# Designing a minibinder for a Paenibacillus VOC family protein

The target is a VOC family protein from Paenibacillus: MGEGTFRVVRQHFAFQVTLEDLKQSVTYLKAKGIETSNFLDDEKEQLYVFGWMPAVSVYFRDPDGHSLEFLAVLPDLPRPELGMVPWKEWELIHGRT

The starting binder is: ELLDFLNQLLSVLMFIADLFRDDEGPKLKMRVNSEADDPDDSYDVHAEMTPTAPGEADAYIYFDDDPSKVLKVRINANDDSIEIEEYDQ

In silico complex, binder last:
């Protein structure tokens, strides 16, 4: 036991939060200097909606390198035919620009 | 191992409680699920966490393959303490 290295197995932890909390969390994380990313990790300043849920998510990491996700269910009917779309496009489709 | 996973989950919950301690931040009541890249490293465990004070939270950890057991966890990021109580439901 004490002679082996303790290995951290990197996990993904998804936190279901309200939409209001997700919005506040993105601003808060940036203010704390914590980098956030989106599902595609494409370095664009946008988040994606999973249209079949529907839900929007944002990603960041803890100090041990675990992948952390805040996910919020959106107040719309599922649109699985849209697949995954940028959140701004989802809002435009639903008249919330 | 399950014990190693639980320690990692508790460490993440402590990180979240500490990170969102400010009154200006969101008050996160949340449900947590986990998954590893390798399914052999995944565990059927989930949690619910509720902030109780700045830097403090209560969490309940459930075992999907033994639903009679619950861990009640009190997290305090102000002194890095974790108190755990097991009970049956």
């Amino acid at each position: 036991m004490g002679e082996g290295t303790f290995r951290v197995v990197r996990q993904h932890f998804a936190f279901q939060v309200t939409l209001e909390d997700l919005k506040q969390s993105v601003t808060y994380l940036k203010a704390k200097g914590i980098e956030t990313s989106n599902f595609l990790d494409d370095e664009k300043e946008q988040l994606y909606v999973f249209g079949w849920m529907p839900a929007v998510s944002v990603y960041f990491r803890d100090p041990d390198g675990h992948s952390l996700e805040f996910l919020a269910v959106l107040p719309d009917l599922p649109r699985p035919e849209l697949g995954m779309v940028p959140w701004k496009e989802w809002e435009l489709i639903h008249g919330r620009t | 191992e399950l014990l190693d996973f639980l320690n990692q989950l508790l460490s993440v919950l402590m990180f979240i409680a500490d990170l969102f301690r400010d009154d200006e931040g969101p008050k996160l009541k949340m449900r947590v699920n986990s998954e590893a890249d390798d399914p052999d490293d995944s565990y059927d465990v989930h949690a619910e966490m509720t902030p109780t004070a700045p830097g403090e939270a209560d969490a309940y950890i459930y075992f999907d393959d033994d639903p009679s057991k619950v861990l009640k966890v009190r997290i305090n990021a102000n002194d890095d303490s974790i108190e755990i109580e097991e009970y049956d439901q």

All structures and outcomes here come from comparing computed predictions, not from measurements.

## 1. D23R, K29R and R31L

In the binder, loop residue D23 has no steady contact, strand residue K29 grazes target Q16, and R31 pairs with the Q16 backbone. Relative to the starting design, this variant is predicted to bind far better, and it becomes the running best.

R23 rests on target Y28, and R29 takes over the Q16 backbone pairing while adding a side-chain hydrogen bond. L31 pairs with target A14 and packs against A14 and L71. Better strand pairing and nonpolar packing may explain the gain, though no replacement is tested alone.

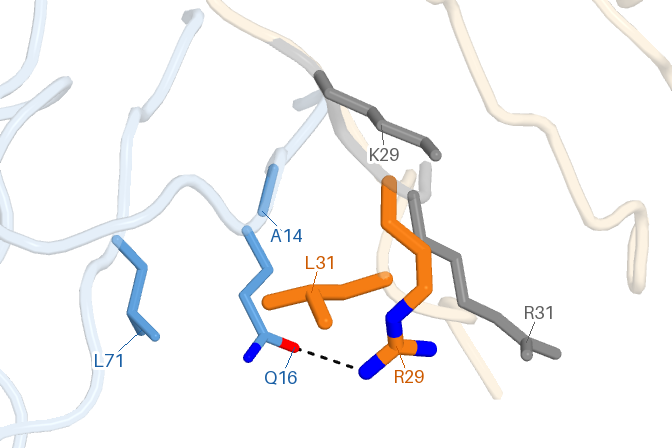
R31L and K29R near target A14, Q16 and L71, with the old binder laid onto the new pose, old side chains gray, new ones orange and target residues blue. Dashes in these pictures mark polar contacts in a single prediction; the discussion ignores those that don't recur across predictions.

## 2. F5L, R29T and Y43E

Binder F5, in the first helix, touches target F13; R29 bonds to target Q16; loop residue Y43 has no steady partner. My guess is that these replacements leave predicted binding about unchanged, so the running best stays.

L5 meets target Q11 and F13, T29 keeps the backbone pairing, and E43 stays unengaged. At position 29, the backbone may matter more than the side chain.

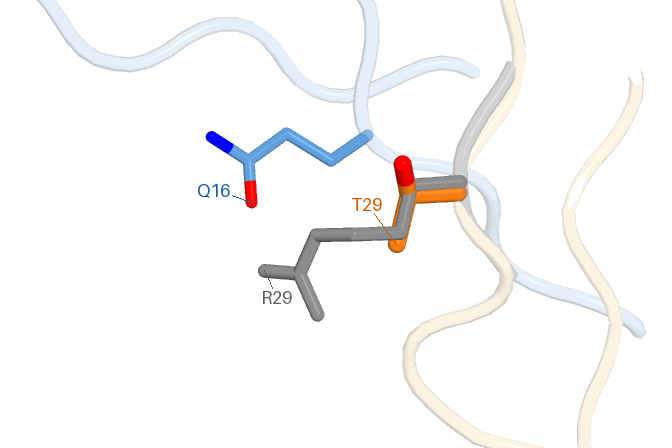
R29T beside target Q16.

## 3. F15I, L19E and F20W

Binder F15 lies against target F60, D62, P63 and L68. At the helix end, L19 touches target I34 and bonds through its backbone to target Y28, which F20 also contacts. The predicted binding outlook is strongly negative, and the variant is dropped.

No reliable pose emerges. Losing an aromatic ring and placing a charge near nonpolar residues are both plausible causes.

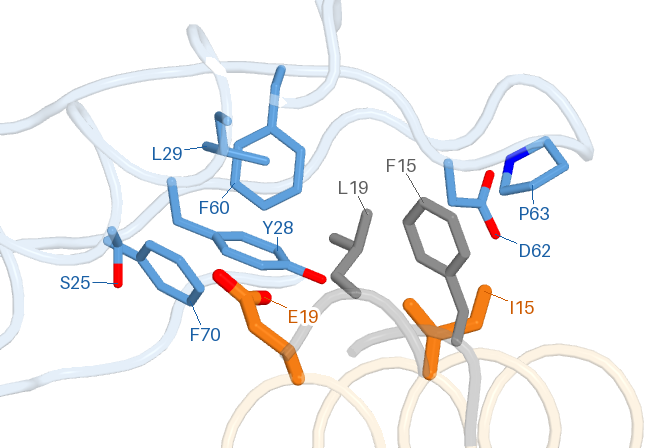
L19E and F15I with target Y28, L29, F60, D62 and P63.

## 4. L9F, L28W and E35T

Binder helix residue L9 touches target F13, strand residue L28 touches target F15 and F70, and loop residue E35 has no steady partner. With these replacements, predicted binding is about flat against the running best, which stays.

F9 adds target F15 and T35 reaches target V9, but W28 loses F70. Gains and losses may cancel.

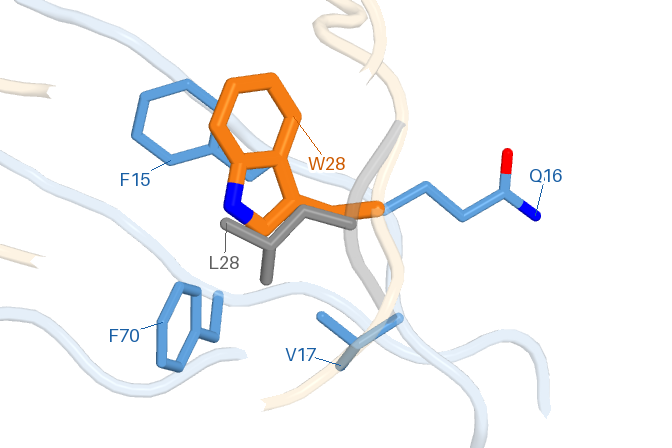
L28W near target F15, V17 and F70.

## 5. L19I, P26L and D37G

Binder L19 contacts target Y28 and I34. In the loops, P26 meets target D21 and F70, while D37 has no lasting contact. For this variant, binding is expected to persist about unchanged, and the running best is retained.

I19 and L26 keep those partners, and L26 adds target V17. Both sites appear to tolerate another aliphatic side chain.

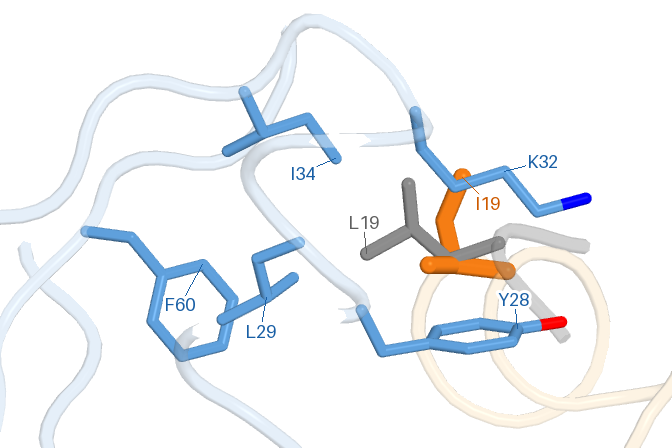
L19I near target Y28, L29 and I34.

## 6. L13F, M30Q and L31K

Binder L13 in the helix and M30 in the strand both touch target F15, while L31 contacts target A14, Q16 and L71. Relative to the running best, the variant is predicted to bind far worse and is discarded.

Binder F13 still reaches target F15, but Q30 and K31 only graze target A14. Polar side chains seem poorly suited to this largely nonpolar patch.

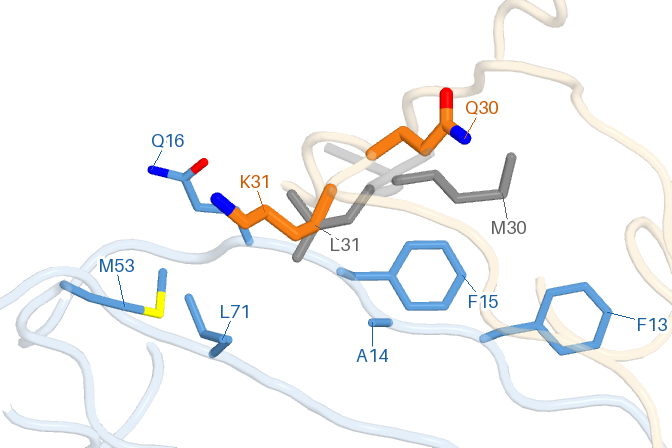
L31K and M30Q near target A14, F15, Q16 and L71.

## 7. Q8T, F15P and L31R

In the binder helix, Q8 touches target H66 and F15 sits by target F60 and L68; farther along, L31 pairs with target A14. My guess is that these replacements greatly weaken predicted binding, so none is kept.

The binder cannot be placed with confidence. Proline, lacking a backbone NH, may disrupt the helix, and arginine may spoil the packing at position 31.

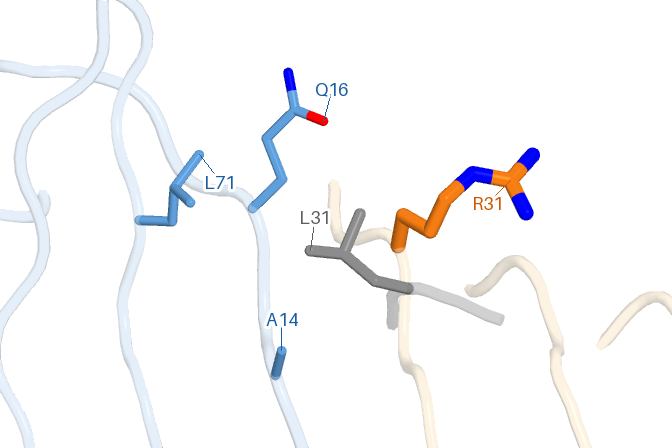
L31R beside target A14, Q16 and L71.

## 8. L28Y, L31R and E35K

Binder L28 contacts target F15 and F70, L31 contacts target A14, Q16 and L71, and E35 is unengaged. The computed binding outlook is very negative, and the running best stands.

Y28 trades F70 for target V17, R31 only brushes A14, and K35 finds no partner. A positive charge at position 31, shared with steps 6 and 7, is the likeliest cause, though never isolated.

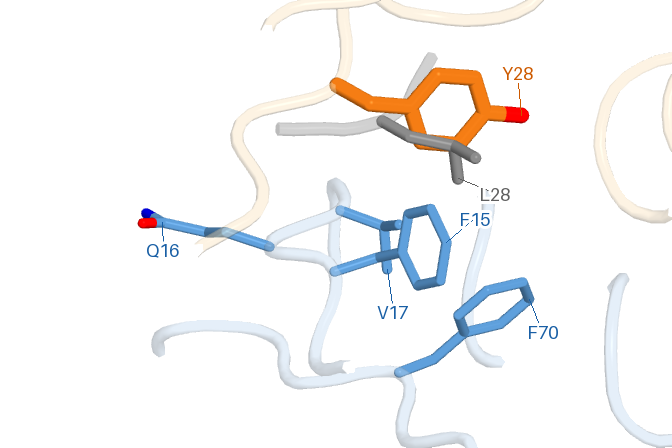
L28Y near target F15, V17 and F70.

## 9. E1S, A36L and D37H

Binder E1, A36 and D37 all lie in loops without steady target contacts. With these replacements, predicted binding is up, and the variant becomes the running best.

H37 packs against target F39 and F50 and hydrogen-bonds to target Y59 and E69. Histidine, both aromatic and polar, suits such a mixed site. It plausibly drives the gain, since S1 stays free and L36 only grazes target A14, but the three change together.

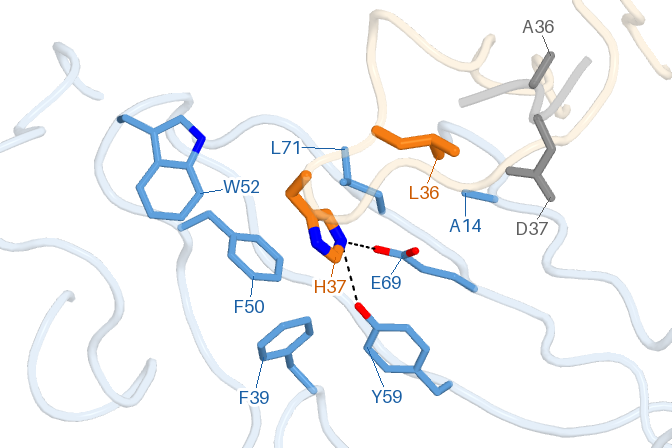
D37H and A36L near target A14, F39, F50, Y59 and E69, with the old binder laid onto the new pose.

## 10. Q8R, R23K and L28M

Binder Q8 now contacts target Q11 and H66, R23 contacts target Q24 and Y28, and L28 covers target F15 and F70. For this variant, binding is expected to stay much the same, so the running best remains.

Each new residue keeps the old partners, and R8 adds target V9. Preserving polar, charged and nonpolar character at the respective sites may be enough.

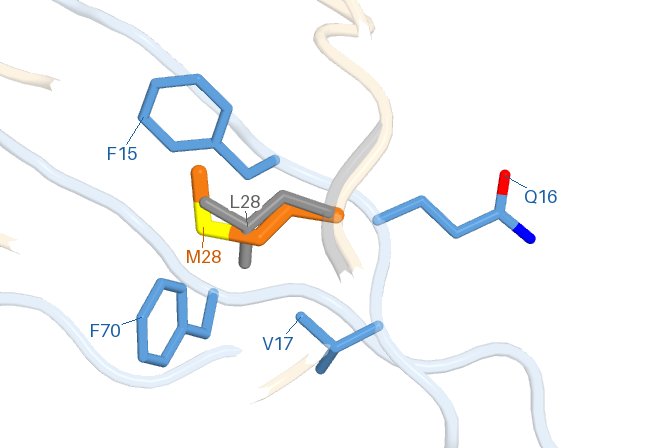
L28M beside target F15 and F70.

## 11. Q8S, L28I and R29L

Binder Q8 hydrogen-bonds to target Q11, L28 touches target F15 and F70, and R29 bonds to target Q16. Relative to the running best, the variant is predicted to bind worse and is set aside.

S8 touches target F13 instead, I28 loses F70, and L29 keeps the backbone pairing without the side-chain bond. Binder L31 also loses its pairing with target A14, suggesting a less well seated strand.

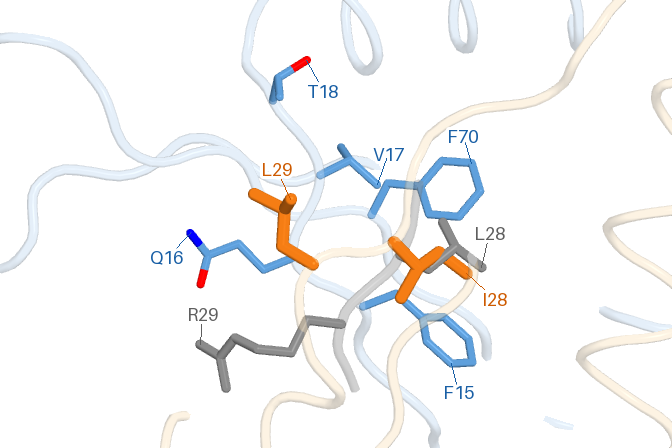
R29L and L28I near target F15, Q16, V17 and F70.

## 12. F5M, F20V and R21M

Binder F5 rests on target F13. Just past the helix, F20 packs against target Y28, which R21 grazes. My guess is that these replacements sharply weaken predicted binding, and they are not carried forward.

The pose shifts: M5 meets target Q11, V20 scarcely reaches Y28, and M21 has no steady partner. Since leucine is tolerated at position 5, the loss of the ring at position 20 is the stronger suspect.

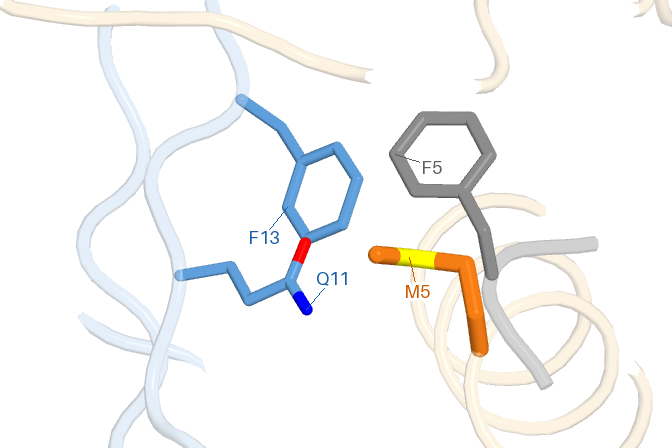
F5M beside target Q11 and F13.

## 13. F15Y, D22L and L31Y

Binder F15 contacts the patch around target F60, loop residue D22 forms a salt bridge with target K32, and L31 packs against target A14 and L71. The predicted binding outlook is strongly negative, so the running best stays.

In a shifted pose, Y15 loses F60, L22 disengages, and Y31 keeps only its backbone pairing. Lost charge pairing and poorly fitting tyrosines could each contribute.

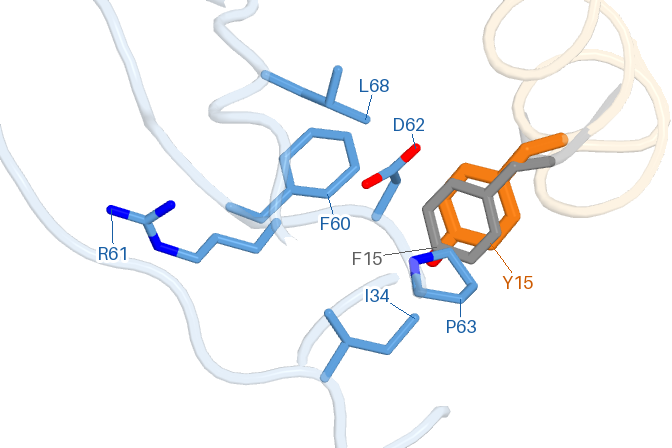
F15Y near target F60, D62, P63 and L68.

## 14. R21Q, R23K and M30G

Binder R21 brushes target Y28, R23 contacts target Q24 and Y28, and M30 lies on target F15. With these replacements, predicted binding is far down against the running best, and the variant is dropped.

Q21 still brushes Y28, K23 disengages, and G30 only skims the target strand. Because R23K is tolerated in step 10, glycine is the likelier cause: it removes packing and may loosen the strand.

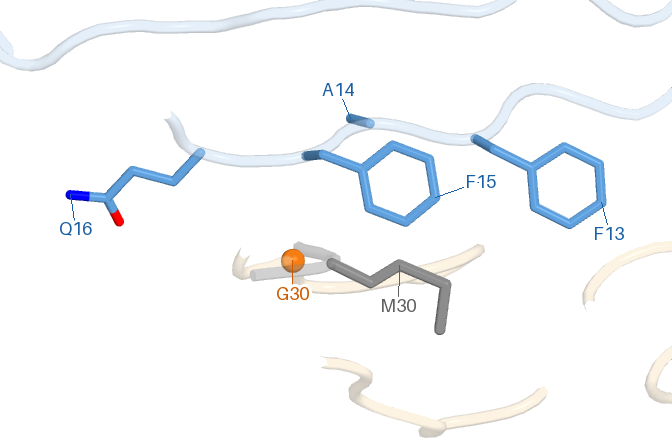
M30G beside target A14, F15 and Q16.

## 15. F15K, L19F and P26N

Binder F15 touches target F60, D62, P63 and L68; L19 meets target Y28 and I34; P26 meets target V17, D21 and F70. For this variant, binding is expected to deteriorate greatly, and the running best is retained.

The binder shifts. K15 forms salt bridges with target D62 and D64 but leaves F60 and L68, F19 settles by target L29 and F70, and N26 bonds to D21. The new polar contacts apparently cannot repay the lost packing.

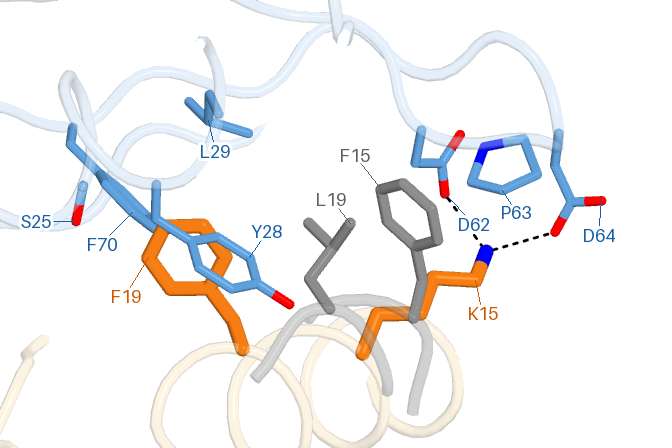
L19F and F15K near target Y28, L29, D62, D64 and F70.

## 16. L13S, K27F and L36I

Binder L13 packs against target F15. In the loops, K27 grazes target Q16, V17 and D21, and L36 grazes target A14. Relative to the running best, the variant is predicted to bind far worse and is discarded.

S13 and I36 lack steady contacts, and F27 remains marginal. Small, polar serine may leave a gap in the helix's nonpolar face.

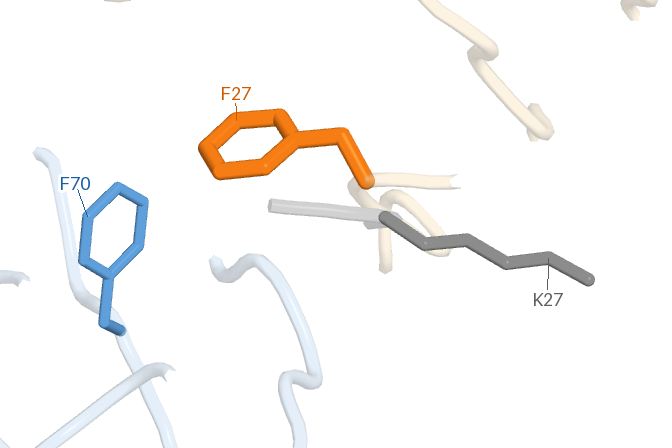
K27F with target F70.

## 17. L13R, R21H and H37N

Binder L13 touches target F15, R21 skims target Y28, and H37 engages target F39, F50, Y59 and E69. My guess is that these replacements greatly weaken predicted binding, so the running best stands.

Without a dependable pose, contacts cannot explain the result. A charge at position 13 or the missing ring at 37 could be responsible.

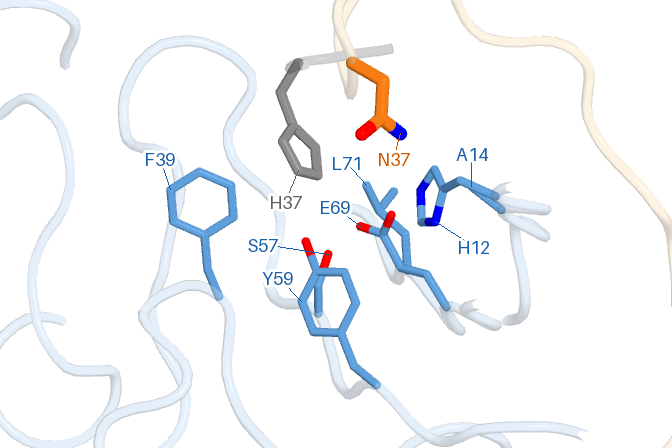
H37N near target F39, Y59 and E69, with the variant laid onto the earlier design's pose.

## 18. F5Y, L28M and D38Q

Binder F5 touches target F13, L28 touches target F15 and F70, and loop residue D38 has no steady partner. The computed binding outlook is about neutral, and the running best stays.

Y5 keeps F13 and adds target Q11, M28 keeps only F15, and Q38 remains free. These mild changes seem to preserve enough packing.

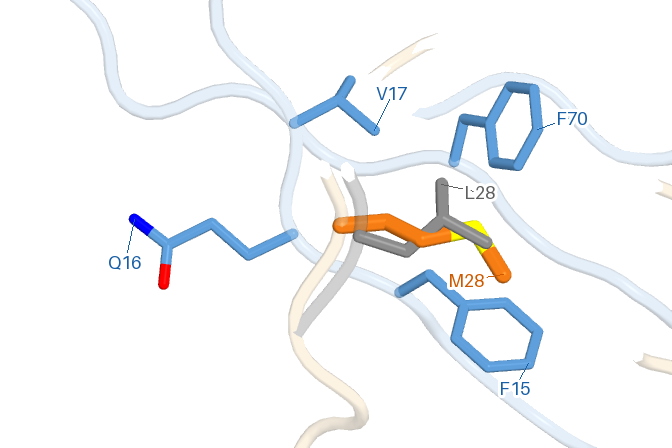
L28M near target F15, V17 and F70.

## What the target wants from a binder

The best design overall carries D23R, K29R and R31L from step 1 and E1S, A36L and D37H from step 9. Its interface is confidently modelled, and it is predicted to bind far better than the start.

Its sequence is: SLLDFLNQLLSVLMFIADLFRDREGPKLRMLVNSELHDPDDSYDVHAEMTPTAPGEADAYIYFDDDPSKVLKVRINANDDSIEIEEYDQ

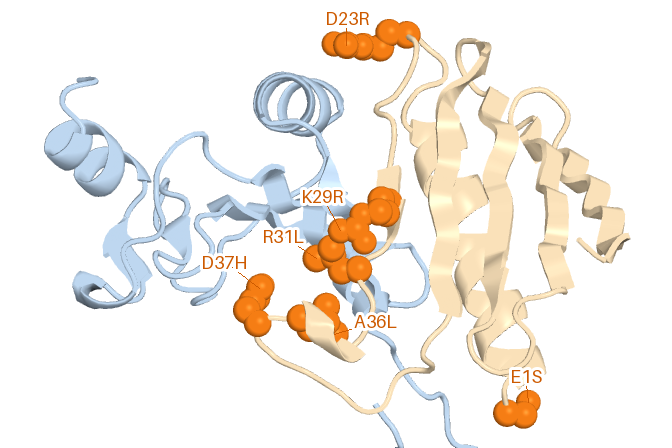
The final complex, with the target pale blue, the binder pale orange and side chains that differ from the start as orange spheres.

The predictions favor a nonpolar helix face, with binder F5, L9, V12, L13 and I16 covering target F13, F15, L68 and F70, and binder F15 reaching target F60. Beside it, they favor backbone pairing with target A14 and Q16, supported by nonpolar side chains at binder positions 28, 30 and 31. In the loops, the favored binder has an aromatic F20 and a long, basic R23 against target Y28, an acidic D22 facing target K32, and H37 combining ring packing with hydrogen bonds.

Binder positions 5, 8, 19, 26, 28 and 29 tolerate some replacements. Although grouped changes leave individual causes uncertain, the predictions favor keeping phenylalanine at 15 and 20 and avoiding polar or charged side chains at 13, 30 and 31, glycine in the strand, and proline in the helix.